Q: The target is the 50S ribosomal protein L6 from Bacteria, and the binder is an antibody Fv with a heavy and a light chain, each numbered sequentially from its own first residue.
Target sequence: MTPRLEITHTGYRAVLAGKKLQLALGFSHPIEIDPPAGITFTVETPQKLKVSGVDKEVVGEVAAKIRALRVPDPYKAKGVKYAGEYIRRKAGKAGKVGAAKA
Starting binder, heavy then light: VH: EVQLVESGGGLIQPGGSLRLSCAASGLTFGGSVMSWVRQAPGKGLEWVSVITLVGSTNYADSVKGRFTISRDNSKNTLYLQMNSLRAEDTAVYYCARKDYPLVSWGQGTLVTVSS VL: DIQMTQSPSSLSASVGDRVTITCQASQDIENFLNWYQQKPGKAPKLLIYDATKLQTGVPSRFSGSGSGTDFTFTISSLQPEDIATYYCQQTYDESFTFGQGTRLEIK

Backbone model:
């Protein structure tokens, strides 16, 4: 299985610089990730990327590390999620149901 | 659709300096990998320089120390500062924007280095 | 730097012919390879990315194959509008080197 990751905010983005993945996730500095041996990054759109490789455990670990860079906030759901991941939303003082996916 | 327009080319004497500009329109400029690629008359494409999302830069060996790539996101503009120009720098200079898998190119601007 | 060696440097073929251009990298670049078409007086146009993937809007007669160090670009049935110079480019590291180009002419 090749995990896909989605960025849930159009102000955030993923790009490739050579084989390296670069991410703008709303921090003061963008993030650069070198692919470990046997791992390839693909960016399908600035908000959709894939982690590919022959070793599924390493692929899963790398995908999890990327998701952990900005876990979606339960109030605004901004961040990095797995494709198809459900993000449980909390009702905030100003907020109602947002764009959550199962 | 991204449109890229290069400008600043012209005739310059060896040893001179010139600054090329590449103005982007249609999409947000920041958050991309941008490159300069040149093509001498009748010759092939030669990659010159890159600036990445994180601000890292790289240069072809033939231009290291003489050329500087930079960008101004507030003006949606990429620059190439060319110093100590030589006859072999004569080329059409293209800017390119990589939004993997897409690559967009400008129309090019001619730089001629001649006495 | 990663060197890209393209072959042949030029070729001439008839409409309807199958055309093959090769590109060899000086080291393993996985599938990080693009193919471009450049018509005279125009900027290059991306045809193939990641060695084998056809760019949106590019006719299906164009294809790419290979991985590692040896790559092939194919036009299955040459058309008059395919007169151009073709380039491979490695996208594996941040030096983005091009092959020297293949000039394609139609008899």
């Amino acid at each position: 299985m090749t995990p896909r990751l989605e960025i849930t905010h159009t102000g955030y983005r993923a790009v490739l610089a050579g084989k390296k993945l670069q991410l703008a996730l709303g921090f003061s500095h963008p993030i650069e990730i070198d692919p470990p041996a046997g791992i390839t990054f693909t960016v399908e759109t600035p908000q959709k990327l894939k982690v590919s490789g022959v070793d599924k455990e390493v692929v899963g670990e790398v995908a999890a590390k990327i998701r952990a860079l900005r876990v979606p906030d339960p109030y605004k759901a901004k961040g990095v999620k797995y494709a198809g991941e459900y993000i449980r939303r909390k009702a905030g003082k100003a907020g109602k149901v947002g764009a959550a996916k199962a | 659709e991204v449109q890229l327009v290069e400008s600043g080319g012209g005739l310059i004497q060896p040893g001179g300096s010139l600054r090329l500009s590449c103005a982007a329109s249609g999409l947000t400029f920041g958050g991309s990998v941008m490159s300069w690629v040149r093509q001498a008359p009748g010759k092939g494409l030669e990659w010159v320089s890159v600036i990445t999302l994180v601000g890292s830069t790289n240069y072809a060996d033939s231009v290291k120390g003489r050329f500087t790539i930079s960008r101004d996101n507030s003006k949606n503009t990429l620059y190439l500062q060319m110093n100590s120009l030589r006859a072999e720098d004569t080329a059409v200079y293209y800017c390119a924007r990589k939004d993997y898998p897409l690559v967009s190119w400008g129309q090019g601007t001619l730089v001629t280095v001649s006495s | 730097d990663i060197q890209m060696t393209q072959s042949p440097s030029s070729l001439s073929a008839s409409v309807g012919d199958r055309v093959t251009i090769t590109c060899q990298a000086s080291q393993d670049i996985e599938n990080f390879l693009n193919w471009y078409q450049q018509k005279p007086g125009k900027a290059p146009k991306l045809l193939i990315y990641d060695a084998t993937k056809l760019q949106t809007g590019v006719p299906s007669r164009f294809s790419g194959s290979g991985s590692g160090t040896d790559f092939t670009f194919t036009i299955s049935s040459l058309q008059p509008e395919d007169i151009a110079t073709y380039y491979c480019q490695q996208t594996y590291d941040e030096s983005f080197t091009f092959g020297q180009g293949t000039r394609l002419e139609i008899k």
Every structure here is a computed prediction, and each change in binding is a model's score of a predicted interface, not a measurement. The first variant carries light Y92R. Y92 sits in CDR-L3, where it lies against the target's K19 and hydrogen-bonds to it through both its backbone and its side chain. Does the edit favour or disfavour binding to the target?

A: It is predicted to disfavour binding, by a large margin, so Y92 stays. The model gives no reliable pose for the variant, so R92's own contacts are unknown. A likely reason is charge: arginine and K19 are both positive, and the swap also gives up an aromatic ring that covers the lysine.

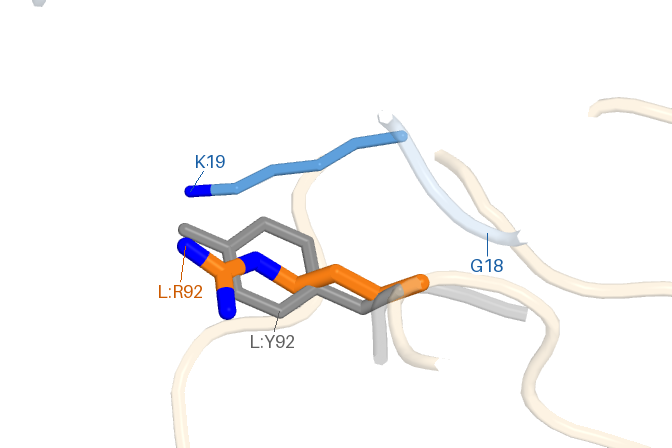
Light Y92R, with the old side chain in gray, the new one in orange, and the target's G18 and K19 in blue. Only one of the repeated predictions is pictured each time, with dashes for its possible hydrogen bonds; a bond that most other predictions lack is treated as absent in the text.

Q: Next is heavy T52M, in CDR-H2. T52 rests against the target's A17 and hydrogen-bonds to its Q22. Is binding diminished in this variant?

A: Yes, the prediction is that it is greatly diminished, and T52 is kept. No trustworthy placement comes back for M52. Methionine is longer than threonine and its side chain is not suited to replacing the hydrogen bond to Q22, so the loss of a small polar group probably matters here.

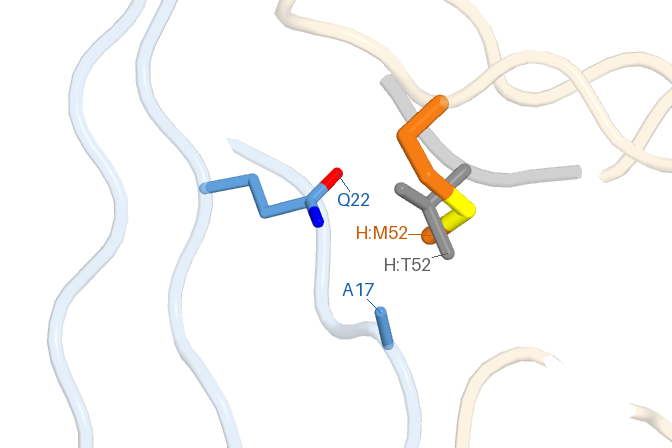
Heavy T52M beside the target's A17 and Q22.

Q: Heavy S56A is also in CDR-H2. S56 makes only slight contact with the target's Q22. Were the binder to carry this edit, how would it fare against the target relative to the best design so far?

A: Much worse, according to the predictions, so S56 remains. The variant's pose is too uncertain to read contacts from. The edit removes just one small polar group that was hardly engaged, and the known contacts do not explain so large a drop.

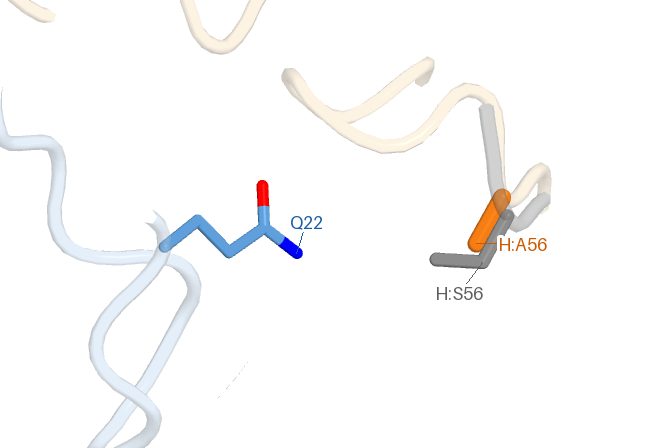
Heavy S56A beside the target's Q22.

Q: Heavy R97D reverses a charge in CDR-H3. R97 lies close to the target's R13, positive near positive, while the neighbouring heavy D99 already forms a salt bridge with that same R13. Does the edit favour or disfavour binding?

A: It is expected to disfavour binding strongly, and R97 stays. D97 cannot be placed with confidence. On charge alone, an aspartate near R13 looks like an improvement, so the contacts do not account for this result. It is a caution against judging an edit from a single nearby charge.

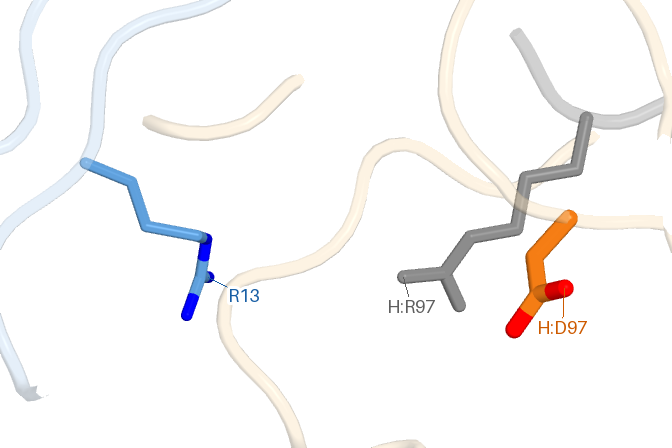
Heavy R97D beside the target's R13.

Q: The next variant has two edits, heavy V54Q and heavy Y100F. V54, in CDR-H2, lies against the target's Q22, P30 and E32, and its backbone hydrogen-bonds to Q22. Y100, in CDR-H3, rests on T42 and V43. Is binding diminished in the variant?

A: Yes, it is predicted to be far weaker, and neither edit is carried forward. The pose is unreliable for both new residues. Glutamine puts a polar group where a greasy one met P30, and phenylalanine gives up tyrosine's hydroxyl. Either change could hurt, but with both made at once the blame cannot be divided.

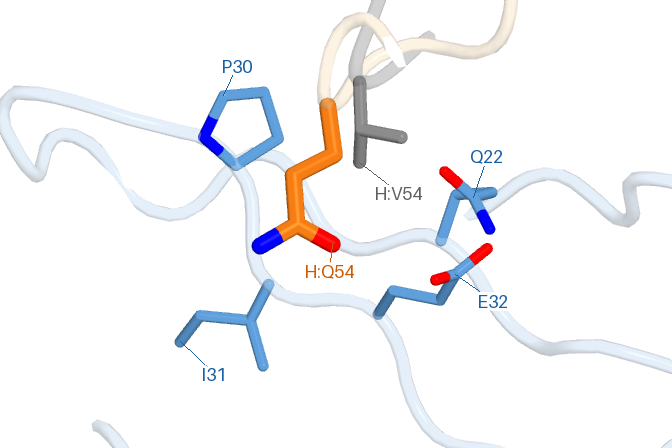
Heavy V54Q near the target's Q22, P30, I31 and E32.

Q: Another pair follows, heavy G31L and light F32W. G31, in CDR-H1, uses its backbone to hydrogen-bond to the target's R13. F32, in CDR-L1, lies across K19 and T40. How would a binder with both edits fare relative to the best design so far?

A: Likely much worse, in the model's estimate, so G31 and F32 are both retained. Neither L31 nor W32 has a dependable position. Both edits add bulk, which may be difficult to fit, but this variant cannot show which of them does the harm.

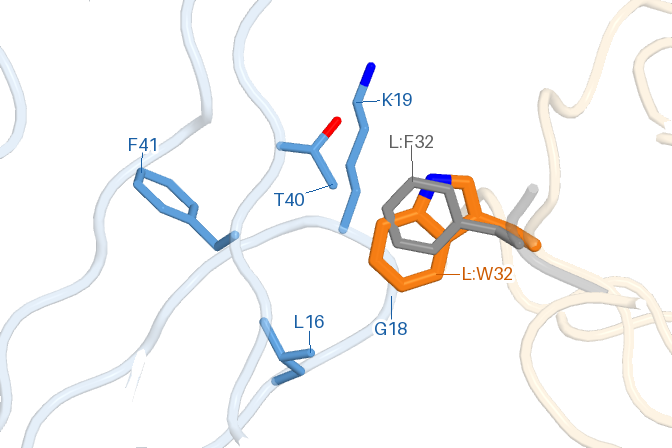
Light F32W near the target's L16, G18, K19, T40 and F41.

Q: Heavy L53A is a single edit in CDR-H2. L53 reaches the target's V15, Q22, L23, A24 and P30, and its backbone hydrogen-bonds to Q22. Does shortening it favour or disfavour binding?

A: It is predicted to disfavour binding heavily, and L53 stays. The model does not settle on a credible pose for A53. The probable cause is lost greasy surface: alanine is too small to cover the several target residues that leucine covers, most of them hydrophobic.

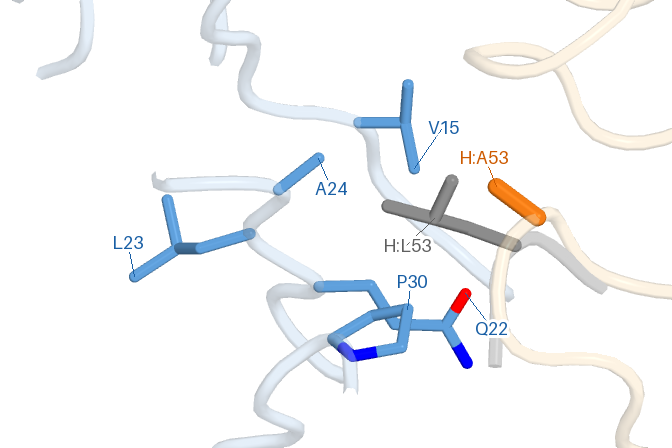
Heavy L53A, laid onto the earlier design's pose, with the target's V15, Q22, L23, A24 and P30.

Q: Now heavy V54A comes together with light T91I. V54 has the contacts already described, with Q22, P30 and E32. T91, in CDR-L3, only grazes the target's G18 and K19. Is binding diminished in this variant?

A: Yes, it is predicted to be diminished, plainly though not as drastically as in the variants before it. Both edits are dropped. Contacts for A54 and I91 cannot be read with any certainty. Alanine offers less greasy surface than valine, which may contribute, but the isoleucine could be at fault too.

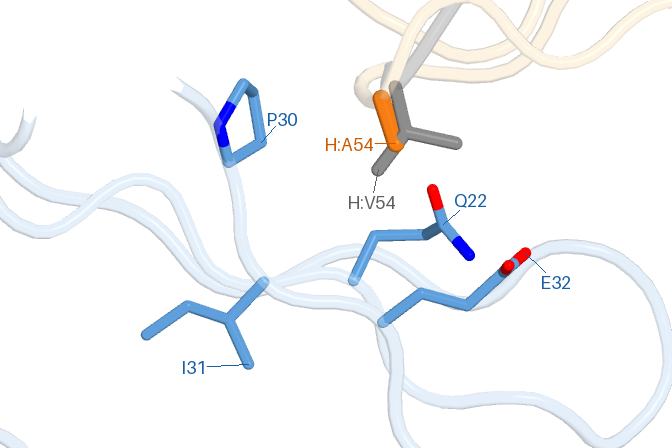
Heavy V54A near the target's Q22, P30, I31 and E32.

Q: Heavy L53F and light F32Y are tried together. L53 covers the greasy patch around V15, L23, A24 and P30, and F32 lies against K19 and T40. Were the binder to carry both, how would it compare with the best design so far?

A: It would likely be much worse, on the computed ranking, and L53 and F32 are kept. No firm pose supports either new residue. Phenylalanine is still greasy but larger and differently shaped, while tyrosine adds a hydroxyl to the ring. Either could disturb the fit, and the pair leaves that open.

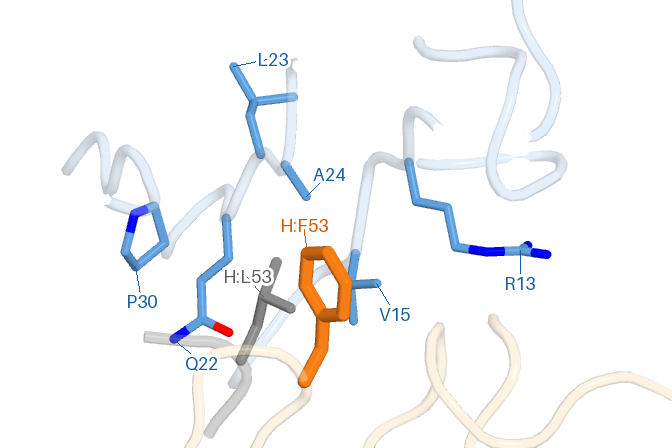
Heavy L53F near the target's R13, V15, Q22, L23, A24 and P30.

Q: Light F96Y is a single edit in CDR-L3. F96 rests against the target's G18. Does adding a hydroxyl here favour or disfavour binding?

A: It is predicted to favour binding, by a clear margin, and light Y96 becomes part of the best design so far. In the modelled interface, the Y96 side chain hydrogen-bonds to the backbone of G18. The likely benefit is that the ring is kept while its new polar group finds a partner. Glycine has no side chain to offer, so its backbone is the natural place for that partner.

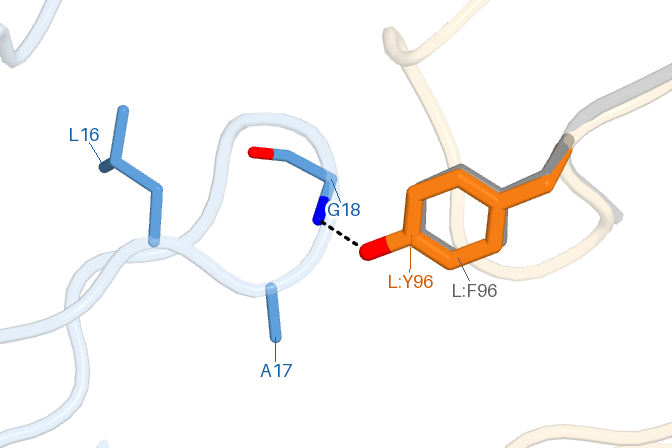
Light F96Y near the target's L16, A17 and G18.

Q: With light Y96 in place, the next variant adds heavy G31H and heavy S56K. G31 still offers only its backbone to the target's R13, and S56 still makes only slight contact with Q22. Is binding diminished?

A: No; it is predicted to be greatly enhanced, and both edits join the best design so far. H31 now lies against R13 with its side chain. K56 forms a salt bridge with the target's E32 and rests against it, although it also sits near K20, another positive charge. Elsewhere, heavy V33 now reaches V15 and heavy L53 reaches R13. The new salt bridge is a reasonable explanation for much of the gain, but the two edits came together, so their shares are unknown.

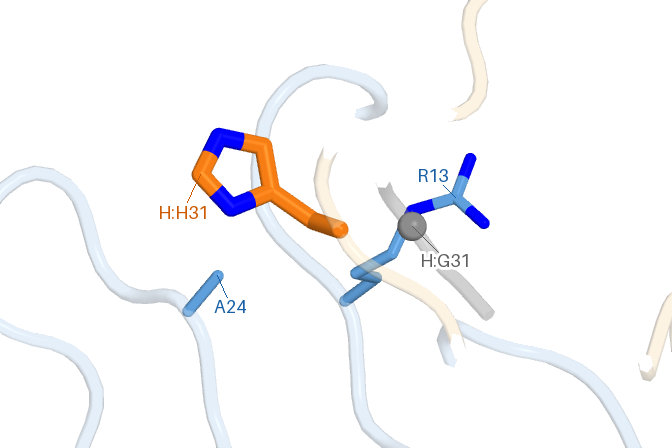
Heavy G31H near the target's R13 and A24.

Q: Heavy V54A returns, this time alone and on the improved design. V54 there lies against the target's Q22 and P30, and its backbone hydrogen-bonds to Q22. How would the variant fare relative to the best design so far?

A: Likely much worse, by the model's reckoning, so V54 stays. This time the contacts can be read: A54 has only slight contact with Q22 and P30, and its backbone hydrogen bond is gone. Losses appear nearby as well. Heavy T52 no longer hydrogen-bonds to Q22, heavy L53 lets go of R13, and heavy Y100 lets go of T45. Removing part of a small greasy side chain seems to loosen more than its own spot, and here no second edit shares the blame.

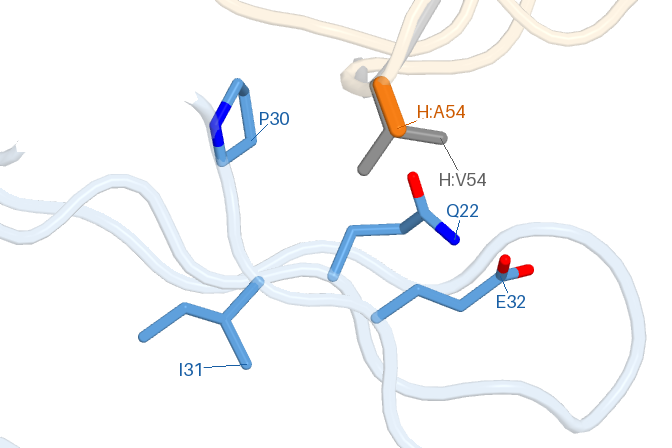
Heavy V54A, tried alone, near the target's Q22, P30, I31 and E32.

Q: The next pair is on the light chain, E30Y and T91I. E30, in CDR-L1, hydrogen-bonds to the target's T40, and T91 has its slight contact with G18 and K19. Do these edits favour or disfavour binding?

A: Together they are predicted to disfavour it strongly, and both are left out. The model offers no convincing pose. Replacing glutamate with tyrosine puts the hydrogen bond to T40 at risk, which is a plausible cause. Light T91I has now appeared in two poor variants, but never alone, so its own effect is still unknown.

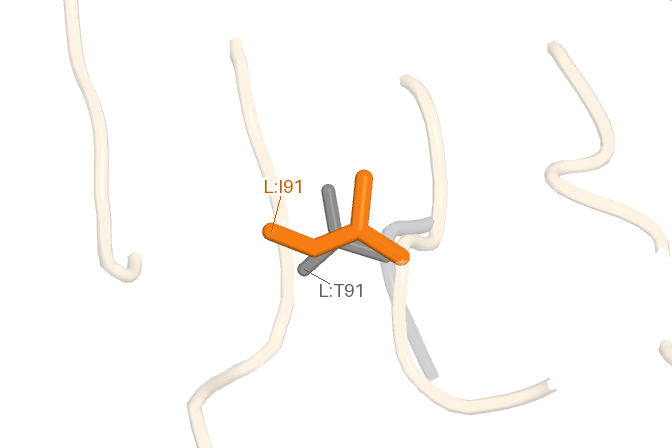
Light T91I, with no target residue close enough to be drawn.

Q: Light E94Y is a single edit in CDR-L3. E94 rests against the target's A17 and lies close to E32, negative near negative. Is binding diminished once that charge is removed?

A: Yes, the prediction is a large loss, and E94 is kept. Y94 has no position worth trusting. Relieving the repulsion with E32 might have been expected to help, so charge does not explain the outcome. Tyrosine's greater size may be a problem beside A17, but the contacts cannot confirm it.

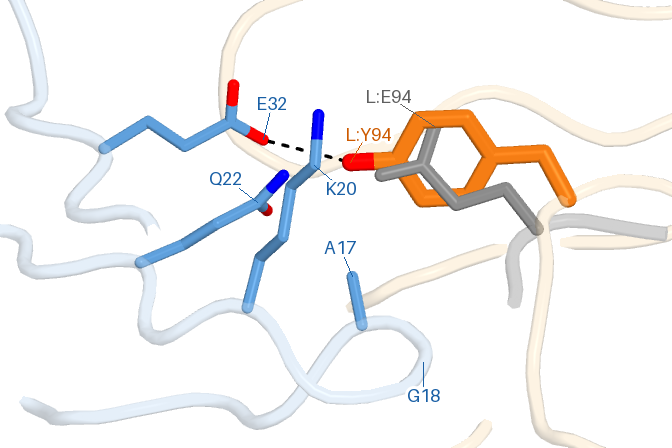
Light E94Y near the target's A17, G18, K20, Q22 and E32.

Q: Heavy L53E and light Y92P are made together. L53 now touches R13 as well as V15, Q22, L23, A24 and P30, with its backbone hydrogen bond to Q22. Y92 still holds K19 through its ring and its hydrogen bonds. How would a binder with both edits fare relative to the best design so far?

A: Likely far worse, as modelled, and L53 and Y92 both stay. Neither new residue is placed with confidence. Glutamate brings a charge to a largely greasy patch, and proline lacks the tyrosine ring and hydroxyl that engage K19. Both are credible causes, and this variant does not separate them.

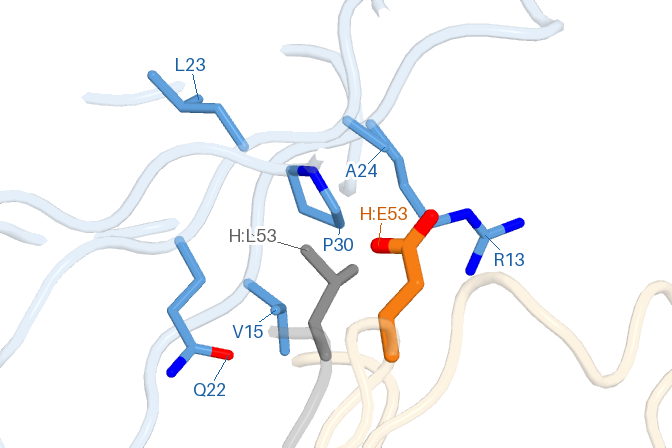
Heavy L53E, laid onto the earlier design's pose, with the target's R13, V15, Q22, L23, A24 and P30.

Q: Which design ends as the overall best?

A: It is the one carrying light F96Y, heavy G31H and heavy S56K, predicted to be far better than the start, with moderate confidence in its modelled interface.
Final binder, heavy then light: VH: EVQLVESGGGLIQPGGSLRLSCAASGLTFGHSVMSWVRQAPGKGLEWVSVITLVGKTNYADSVKGRFTISRDNSKNTLYLQMNSLRAEDTAVYYCARKDYPLVSWGQGTLVTVSS VL: DIQMTQSPSSLSASVGDRVTITCQASQDIENFLNWYQQKPGKAPKLLIYDATKLQTGVPSRFSGSGSGTDFTFTISSLQPEDIATYYCQQTYDESYTFGQGTRLEIK

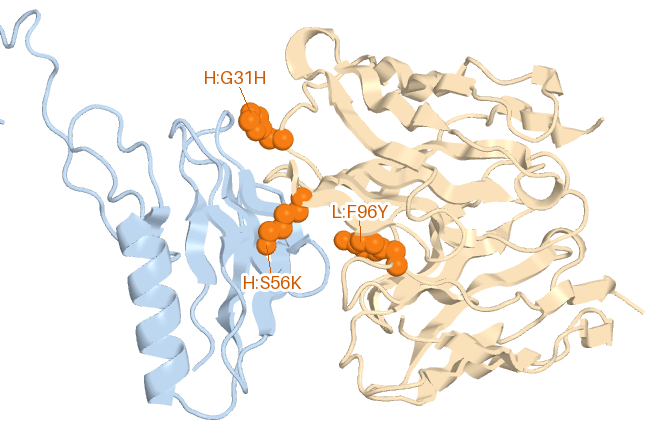
The whole final complex, with the target in pale blue, the binder in pale orange, and the side chains that differ from the start as orange spheres.

Q: What, then, does this target want from a binder?

A: The predictions favour a greasy centre from CDR-H2. Heavy L53 covers V15, L23, A24 and P30, and alanine alone in its place is predicted to cost a great deal. Phenylalanine and glutamate also did badly there, though each came with a second edit. Heavy V54 should keep its full side chain, since alanine alone is enough to weaken the modelled interface. Heavy T52 is best left small and polar, beside A17 and Q22.

Around that centre, polar and charged partners matter. At heavy 56, a lysine that can pair with E32 is favoured, although its gain came together with histidine at heavy 31, which lies against R13. Alanine at 56 did poorly. Heavy D99 also pairs with R13, but no edit tested it.

On the light chain, the ring and hydrogen bonds of Y92 suit K19, and arginine there is predicted to be harmful. A tyrosine at 96 is favoured for its hydrogen bond to the backbone of G18. F32 and E30 look worth keeping, but they were changed only in pairs, so that advice is weaker.

What to avoid is trimming the greasy contacts, placing positive charge against K19, and trusting charge alone. Heavy R97D and light E94Y both looked sensible by charge, and both are predicted to be much worse for reasons the contacts do not reveal.